# Interface mutations in a minibinder against a Flavobacteriales peroxiredoxin

The target is a thioredoxin-dependent peroxiredoxin from a Flavobacteriales bacterium.

Target sequence: MLEPGTIAPPFELPDQSGETVSLNALLGRNNVVLFFYPKDNTMVCTLEVCAFRDAHDELLEEDAVVLGISSDPVDSHLHFAERWKLPYRLLADKDSAVRKAYDIPKTFGLFPGRVTYVIDKEGMIRSAVNDPLRASHHVRMALRSLKAQRTS

Starting minibinder sequence: MDFSKMSLEELKAEADKLIKEGTLEAQMELVKMLNFVDEVAEEIAEENGEEYEDATSPEFLAYKALLKRIKKALMKNYVKFLKEEYAANQ

Folding the sequences together gives this model.
Amino acid sequence: MLEPGTIAPPFELPDQSGETVSLNALLGRNNVVLFFYPKDNTMVCTLEVCAFRDAHDELLEEDAVVLGISSDPVDSHLHFAERWKLPYRLLADKDSAVRKAYDIPKTFGLFPGRVTYVIDKEGMIRSAVNDPLRASHHVRMALRSLKAQRTS
Amino acid sequence: MDFSKMSLEELKAEADKLIKEGTLEAQMELVKMLNFVDEVAEEIAEENGEEYEDATSPEFLAYKALLKRIKKALMKNYVKFLKEEYAANQ
């Protein structure tokens, strides 16, 4: 897992509408909350995307763009985002190249890990959370990291 | 189940019941309870003016202990739970 103080690896990936999202195009103006989740339409992933949705206004107040990433295809992400009315973008990392570049550990060595990074406006990782079960923990730590940056 | 209407002792008893049942449905309820208990612990820390990671009030520690117990039980069955959930979503 990448440590705080690491430069966030760049990426360009399609979102659920097929539009390309580039990390570098967001930096400068935005903090980025980048959360890696195992698979669309599973229980913990559903709780996690809804937790980020419910906190979305608070995240926007911190100039944060929320991006979810899994290896599911664009059309799966579209269905998942529409079903749960997600106001943010889900990125299709079909070959898991971005997951690998962000050094996401596997859960028990078998399943894709659940990790959230907070990337500041300069492109530096400020927080990294690995928790396979607690959706609320991912959101709480992201907000804590963002708020700590704002007061500096 | 509406966890927000349950005392800590009721939550402990329900968690023990669900852990013993060991079904997929019980595991899914434990995930919901884990997240609820975590949120309550956060609220207690905030109410006491403490950071979650450094909180030490007796009420906080009691909820944190339940959270740890549920997490431990879920992680023991994590591979089985994921395989069953992934199969159900095919």
């Amino acid at each position: 897992m990448l440590e705080p103080g690491t430069i966030a690896p760049p990426f360009e990936l399609p979102d659920q509408s097929g539009e390309t999202v580039s990390l570098n195009a967001l930096l400068g103006r935005n903090n980025v909350v980048l959360f890696f989740y195992p698979k669309d339409n599973t229980m913990v992933c559903t709780l996690e995307v809804c937790a980020f949705r419910d906190a979305h206004d608070e995240l926007l107040e911190e100039d944060a763009v929320v991006l979810g990433i899994s290896s599911d295809p664009v059309d799966s992400h579209l269905h998942f985002a529409e079903r749960w009315k997600l106001p943010y973008r889900l990125l299709a990392d079909k070959d898991s190249a971005v997951r690998k570049a962000y050094d996401i550990p596997k859960t028990f060595g078998l399943f894709p890990g659940r990790v959230t990074y907070v990337i500041d406006k300069e492109g530096m990782i400020r927080s990294a959370v690995n928790d396979p079960l607690r959706a609320s923990h991912h959101v709480r730590m992201a907000l804590r990291s963002l708020k700590a940056q704002r007061t500096s | 189940m509406d966890f927000s209407k349950m005392s800590l002792e009721e939550l402990k008893a329900e968690a023990d019941k669900l852990i013993k049942e060991g079904t997929l449905e019980a595991q899914m309820e434990l995930v919901k309870m884990l997240n609820f208990v975590d949120e309550v612990a956060e609220e207690i820390a905030e109410e006491n003016g403490e950071e979650y990671e450094d909180a030490t009030s007796p009420e906080f520690l009691a909820y944190k202990a339940l959270l740890k117990r549920i997490k431990k039980a879920l992680m023991k069955n994590y591979v089985k739970f994921l395989k069953e959930e992934y199969a159900a979503n095919q």

All structures and effects described here are computational predictions, and none has been checked by experiment.

## Binder helix 2 and the following loop

With D38→L, the binder's hold on the target is predicted to loosen relative to the starting design, which serves as the reference until a mutant improves on it. Binder D38, in helix 2, forms salt bridges with target R134 and R140 and a hydrogen bond to target S136. Leucine can supply neither kind of interaction, which may explain the loss. The mutant cannot be placed reliably on the target, so its contacts are unknown, and D38 is retained.

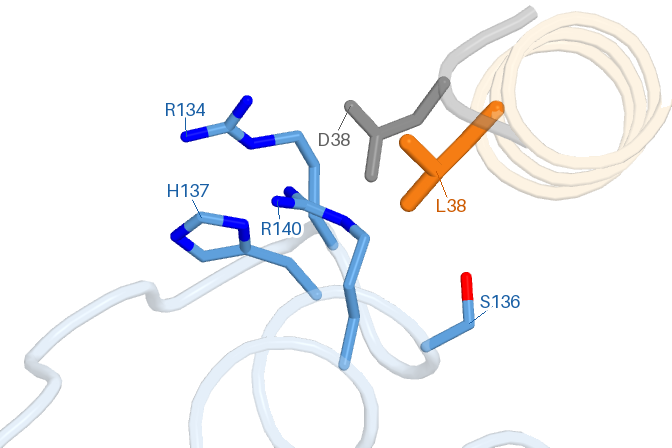
D38→L beside target R134, S136, H137 and R140, with the old side chain in gray, the new one in orange and target residues in blue. Here and below, any dashes link polar atoms that lie close in one sampled model; only those that persist from model to model count as bonds in the text.

When M28→L is present, the hold on the target is expected to stay about the same. Both side chains lie against target M43 from helix 2, suggesting that either of these similarly sized hydrophobic residues can make the contact. The reference keeps M28.

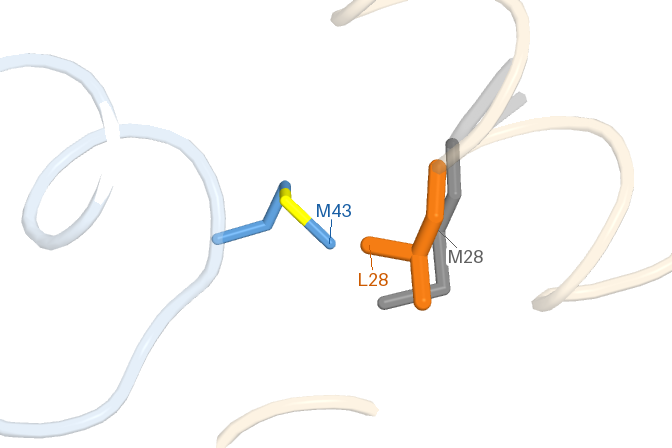
M28→L with target M43.

For E53→D, predicted binding is probably indistinguishable from that of the reference. Binder E53, in the loop after helix 2, touches target M141 and forms a salt bridge with target R144. The shorter aspartate keeps the charge but makes no lasting contact, and binder Y52 and L67 also lose interactions with target R134. These losses appear to cost little, and the mutation is not adopted.

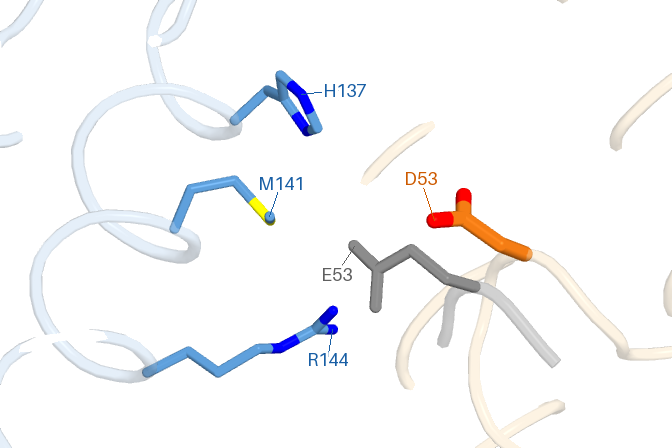
E53→D near target H137, M141 and R144.

The E42→N mutant is predicted to bind more strongly and becomes the reference. Binder E42, in helix 2, rests against target R140 and forms a salt bridge with it. Asparagine keeps the contact without the charge pairing, while binder E39 loses touch with target S136. The contacts do not explain the gain. One possibility is that a neutral residue eases repulsion among the binder's nearby acidic side chains, including D38, which already pairs with R140.

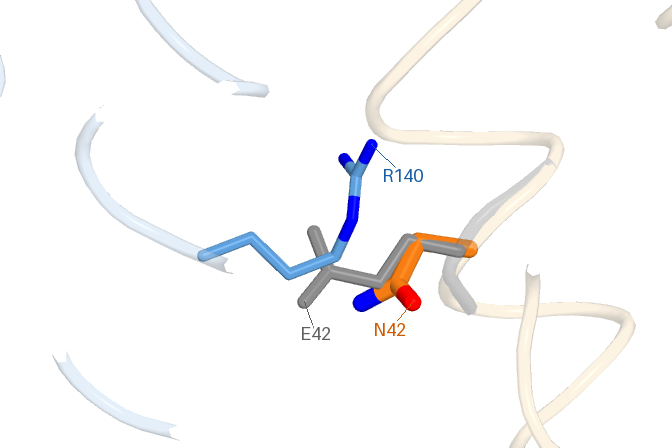
E42→N with target R140.

After D38→L is introduced again, now alongside N42, the modelled interface is plausibly less stable. Leucine lies against target R134 and H137, but the salt bridges to R134 and R140 and the hydrogen bond to S136 are gone. Binder Y52 and L67 lose their target contacts as well. Binder E39 and E46 take up pairing with R140, and E39 hydrogen-bonds to S136, apparently without making up the difference. The result in both backgrounds suggests that this basic patch favors a carboxylate at position 38, and D38 stays.

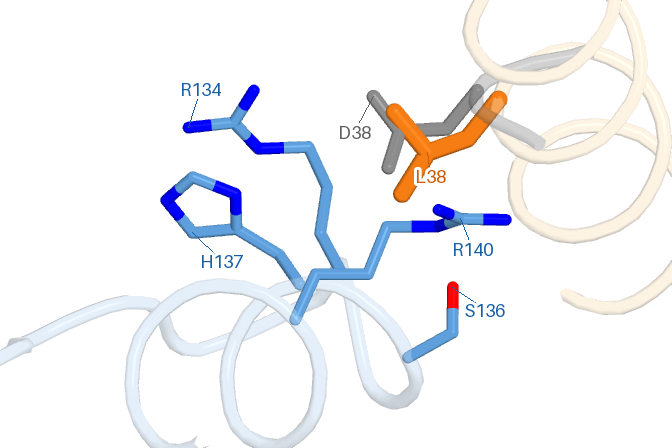
D38→L in the N42 background, with target R134, S136, H137 and R140.

## Binder helix 3 and the preceding loop

With E85→Q, the computed hold on the target is essentially unchanged. Binder E85, near the end of helix 3, sits against target T42 and M43 and hydrogen-bonds to the M43 backbone. Glutamine has nearly the same shape and preserves these interactions, while binder E39 regains contact with target S136. The negative charge therefore seems dispensable here, although the reference keeps E85.

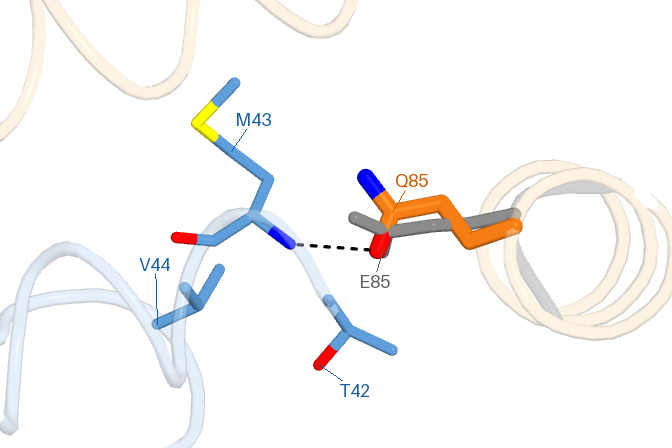
E85→Q near target T42, M43 and V44.

When E53→K is present, binding is expected to stay near the reference level. The charge reversal removes the salt bridge to target R144, and the lysine finds no steady partner. Binder N42 gains a hydrogen bond to R144, whereas binder D38 loses its bond to target S136 and binder Y52 disengages from target R134 and R140. Together with the aspartate mutant, this suggests that position 53 contributes little on balance. E53 is kept.

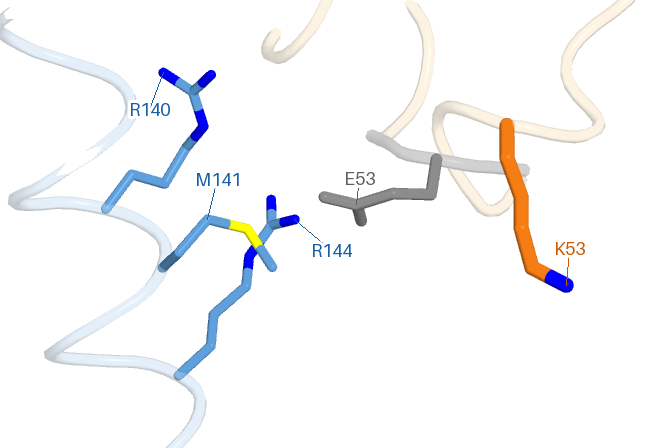
E53→K near target R140, M141 and R144.

For L74→M, predicted affinity is probably no different from that of the reference. Binder L74, in helix 3, makes a hydrophobic contact with target L133, which the more flexible methionine only grazes. Binder Y78 gains a hydrogen bond to the backbone of target P132 as binder M75 loses contact with that proline. These small shifts may offset one another, and L74 remains.

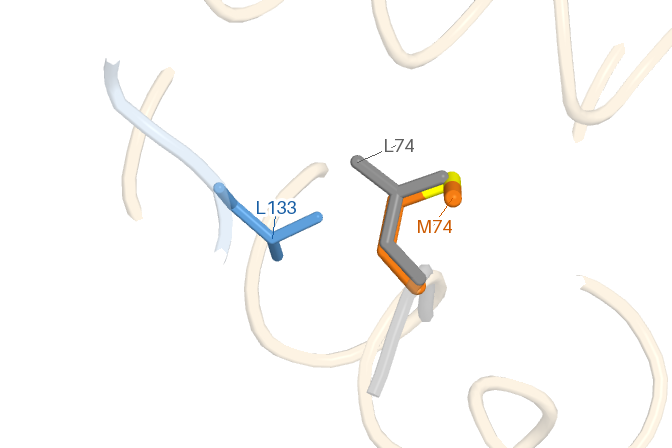
L74→M with target L133.

The L67→Y mutant is predicted to bind about as strongly as the reference. Binder L67 lies against target R134 from helix 3, and tyrosine adds a hydrogen bond to that arginine. Binder N42 also gains a bond to target R140, and binder E39 touches target S136. However, binder L34 loses its contact with R134, Y52 its hydrogen bond to R134, and D38 its hydrogen bond to S136. The tyrosine seems to exchange interactions around the arginine with no net benefit, and it is not carried forward.

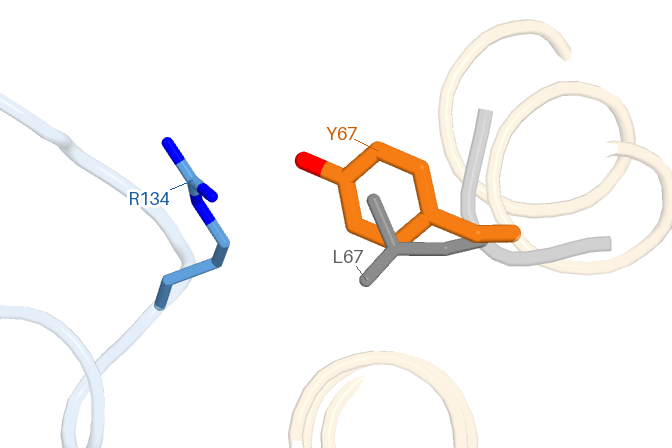
L67→Y with target R134.

## Helices 2 and 3 at target T42–L47 and D131–R144

After V31→W, the modelled interface is plausibly less stable. Binder V31, in helix 2, contacts target V44, and tryptophan reaches further to target L47 and L133. Binder E39 and K71 also pick up contacts, with target S136 and L133 respectively. Yet binder K32 comes away from target M43, and binder N35 loses its hydrogen bond to the L133 backbone. The bulky ring probably disturbs the fit of its neighbors, outweighing the added hydrophobic contact. V31 is retained.

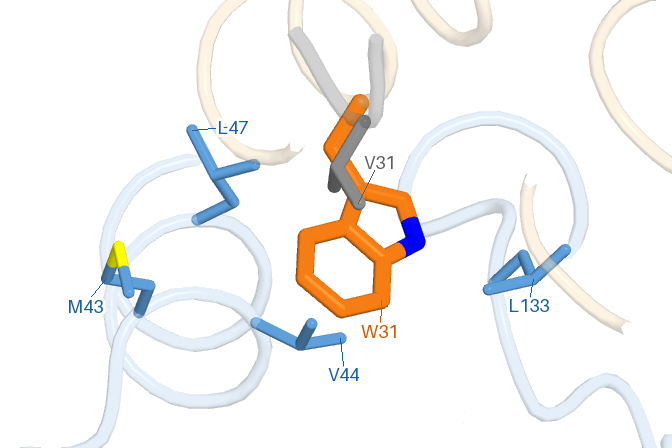
V31→W among target M43, V44, L47 and L133.

With K71→E, the hold on the target is predicted to tighten, and this mutant becomes the reference. Binder K71, in helix 3, places a positive charge close to target R134. Glutamate removes that repulsion but brings its own charge near target D131. The trade is probably favorable because an acidic residue better complements the arginine around which much of this interface is arranged.

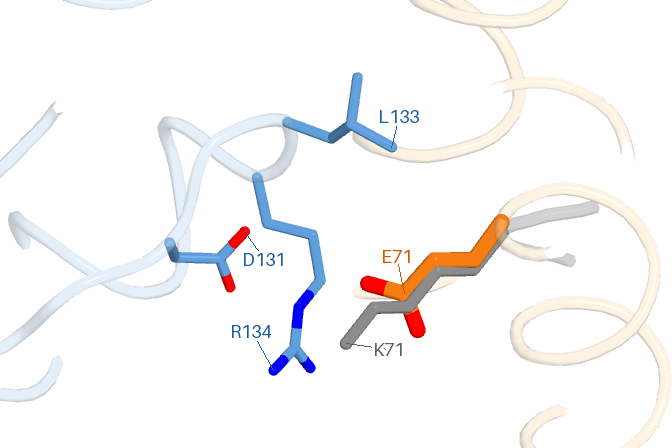
K71→E near target D131, L133 and R134.

When L34→V is present, the hold is expected to remain much as it is. Binder L34, in helix 2, touches target L133 and R134, whereas the shorter valine reaches neither consistently. Binder E51 gains contact with target R144, and binder Y78 hydrogen-bonds to the backbone of target P132. The leucine's contacts may be minor or compensated by these additions. The reference keeps L34.

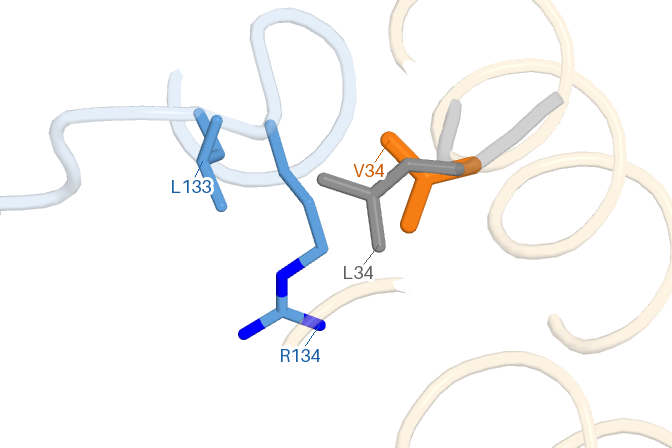
L34→V with target L133 and R134.

For E46→Q, computed binding is probably indistinguishable from that of the reference. Neither side chain at this helix 2 position makes a persistent contact with the target, consistent with the charge having little influence. The mutation is not kept.

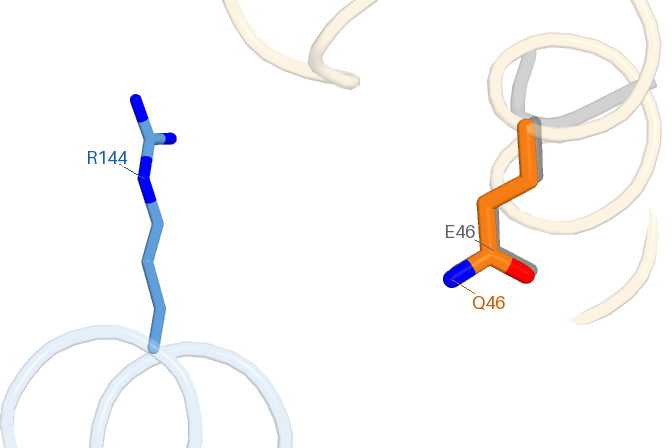
E46→Q near target R144.

The E85→S mutant is predicted to bind less strongly. Serine only brushes target T42 and gives up both the contact with target M43 and the hydrogen bond to its backbone. Binder N89 gains a contact with target N41, while binder N35 loses one with target R134. Since glutamine is tolerated here, the likely problem is serine's short reach more than its lack of charge. E85 stays.

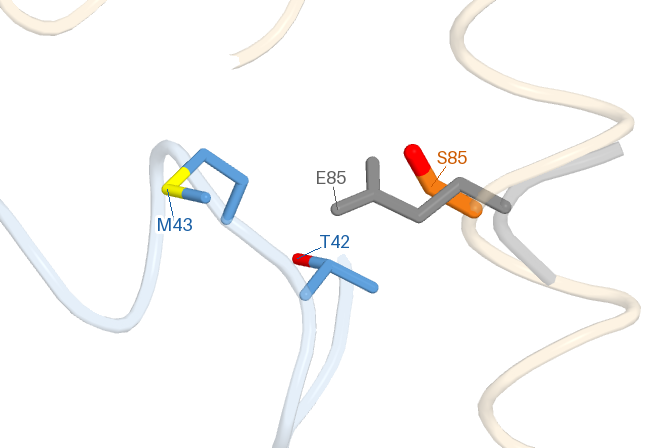
E85→S with target T42 and M43.

After N35→S, the computed interface is plausibly less stable. From helix 2, binder N35 hydrogen-bonds to the backbone of target L133, A135 and S136, and also lies against R134. Its amide can both donate and accept hydrogen bonds, which suits an exposed stretch of main chain. The smaller serine loses these bonds and makes only glancing contact with target R134, A135 and S136. This probably accounts for the decline, and N35 is retained.

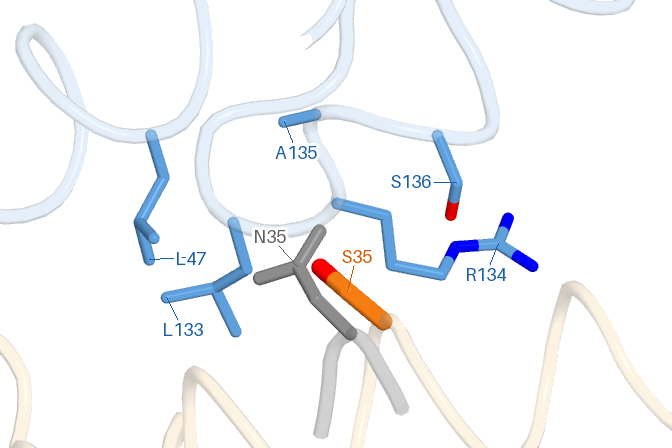
N35→S near target L47, L133, R134, A135 and S136.

## The end of binder helix 3, and helix 1

With L82→Q, the hold on the target is predicted to tighten substantially, and this mutant becomes the reference. Leucine and glutamine both lie against target F111 from helix 3, and no new hydrogen bond to the target appears, so the contacts do not account for the size of the effect. Glutamine may suit a partly exposed site, with its methylene groups against the ring and its amide toward water, but this is conjecture.

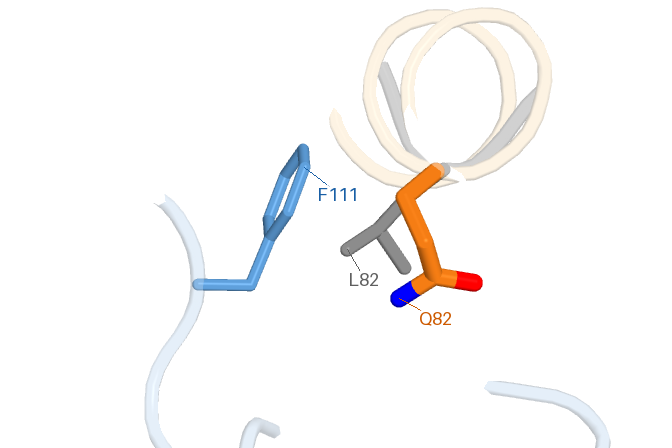
L82→Q with target F111.

When A13→K is present, the hold on the target is expected to be about the same. Position 13 lies in binder helix 1, away from the interface, and neither residue engages the target. The added charge presumably has no partner there to attract or repel, and A13 is kept.

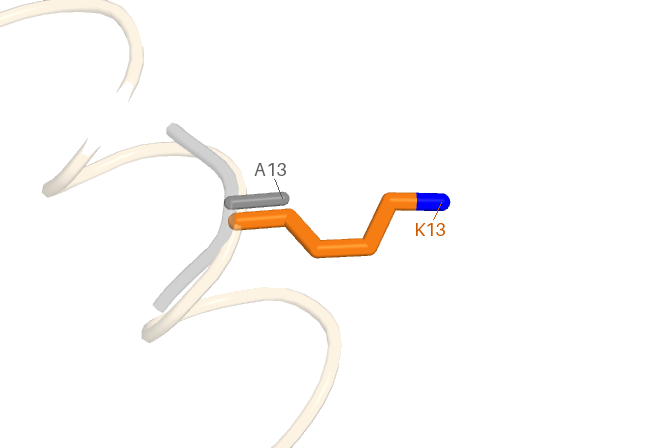
A13→K, with no target residue close enough to be drawn.

For E85→H, predicted binding is probably weaker than that of the reference. Like glutamate and glutamine, histidine contacts target T42 and M43 and hydrogen-bonds to the M43 backbone, so the contacts alone leave the decline unexplained. A rigid ring may make these interactions with poorer geometry than a long, flexible side chain does. E85 is retained.

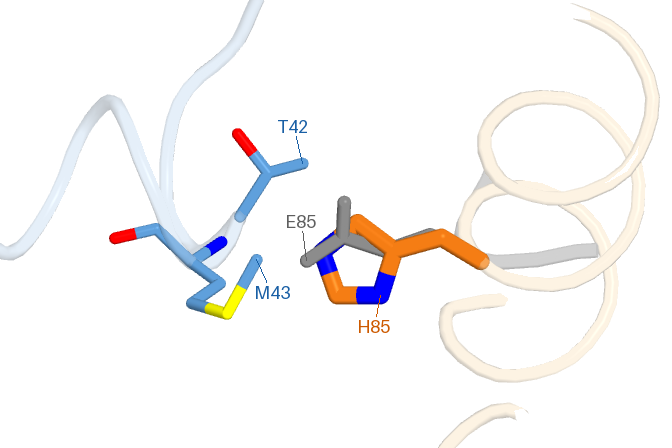
E85→H with target T42 and M43.

## The complete interface

The best design carries E42→N, K71→E and L82→Q. It is predicted to bind far better than the starting design, and its interface is modelled with confidence. In this complex, binder E71 forms a salt bridge with target R134 while remaining close to target D131.

Final minibinder sequence: MDFSKMSLEELKAEADKLIKEGTLEAQMELVKMLNFVDEVANEIAEENGEEYEDATSPEFLAYKALLKRIEKALMKNYVKFQKEEYAANQ

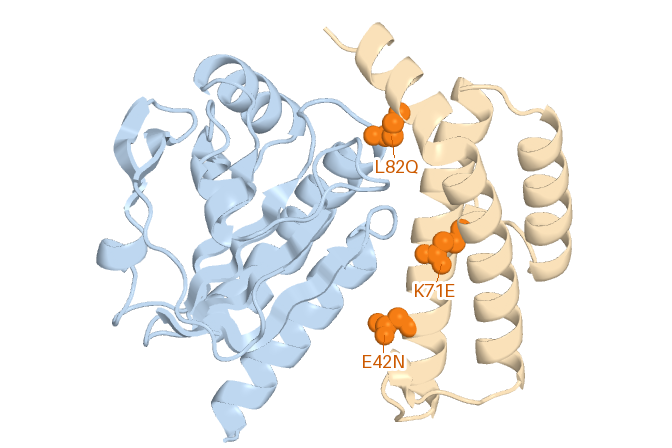
The final complex, with the target in pale blue, the binder in pale orange and the side chains that differ from the starting design as orange spheres.

## What the predictions favor against this target

Around target R134, S136 and R140, the predictions favor well-placed polar side chains: an aspartate at binder position 38 to pair with the arginines, and an asparagine at 35 to bond with the L133–S136 backbone. Glutamate is preferred to lysine at 71, beside R134. More negative charge is not always better, since neutral asparagine is favored over glutamate at 42, and the charge at 46 and 53 matters little.

The target's hydrophobic surface at F108, L110, F111, P132 and L133 is covered mainly by binder M75, Y78 and V79, whose individual contributions are untested. Beside them, glutamine at 82 gives the largest predicted gain while keeping contact with F111. At target T42–V44, the models favor a compact valine over tryptophan at binder position 31, and a long, flexible polar residue, glutamate or glutamine, at 85. Conservative hydrophobic exchanges at 28, 34 and 74 are tolerated.

The predictions argue against a hydrophobic replacement for D38, a shorter side chain at 35, serine or histidine at 85, bulk at 31 and a positive charge at 71. They also caution against judging a mutation by the contacts it adds, because a new interaction can come at the expense of those its neighbors already make.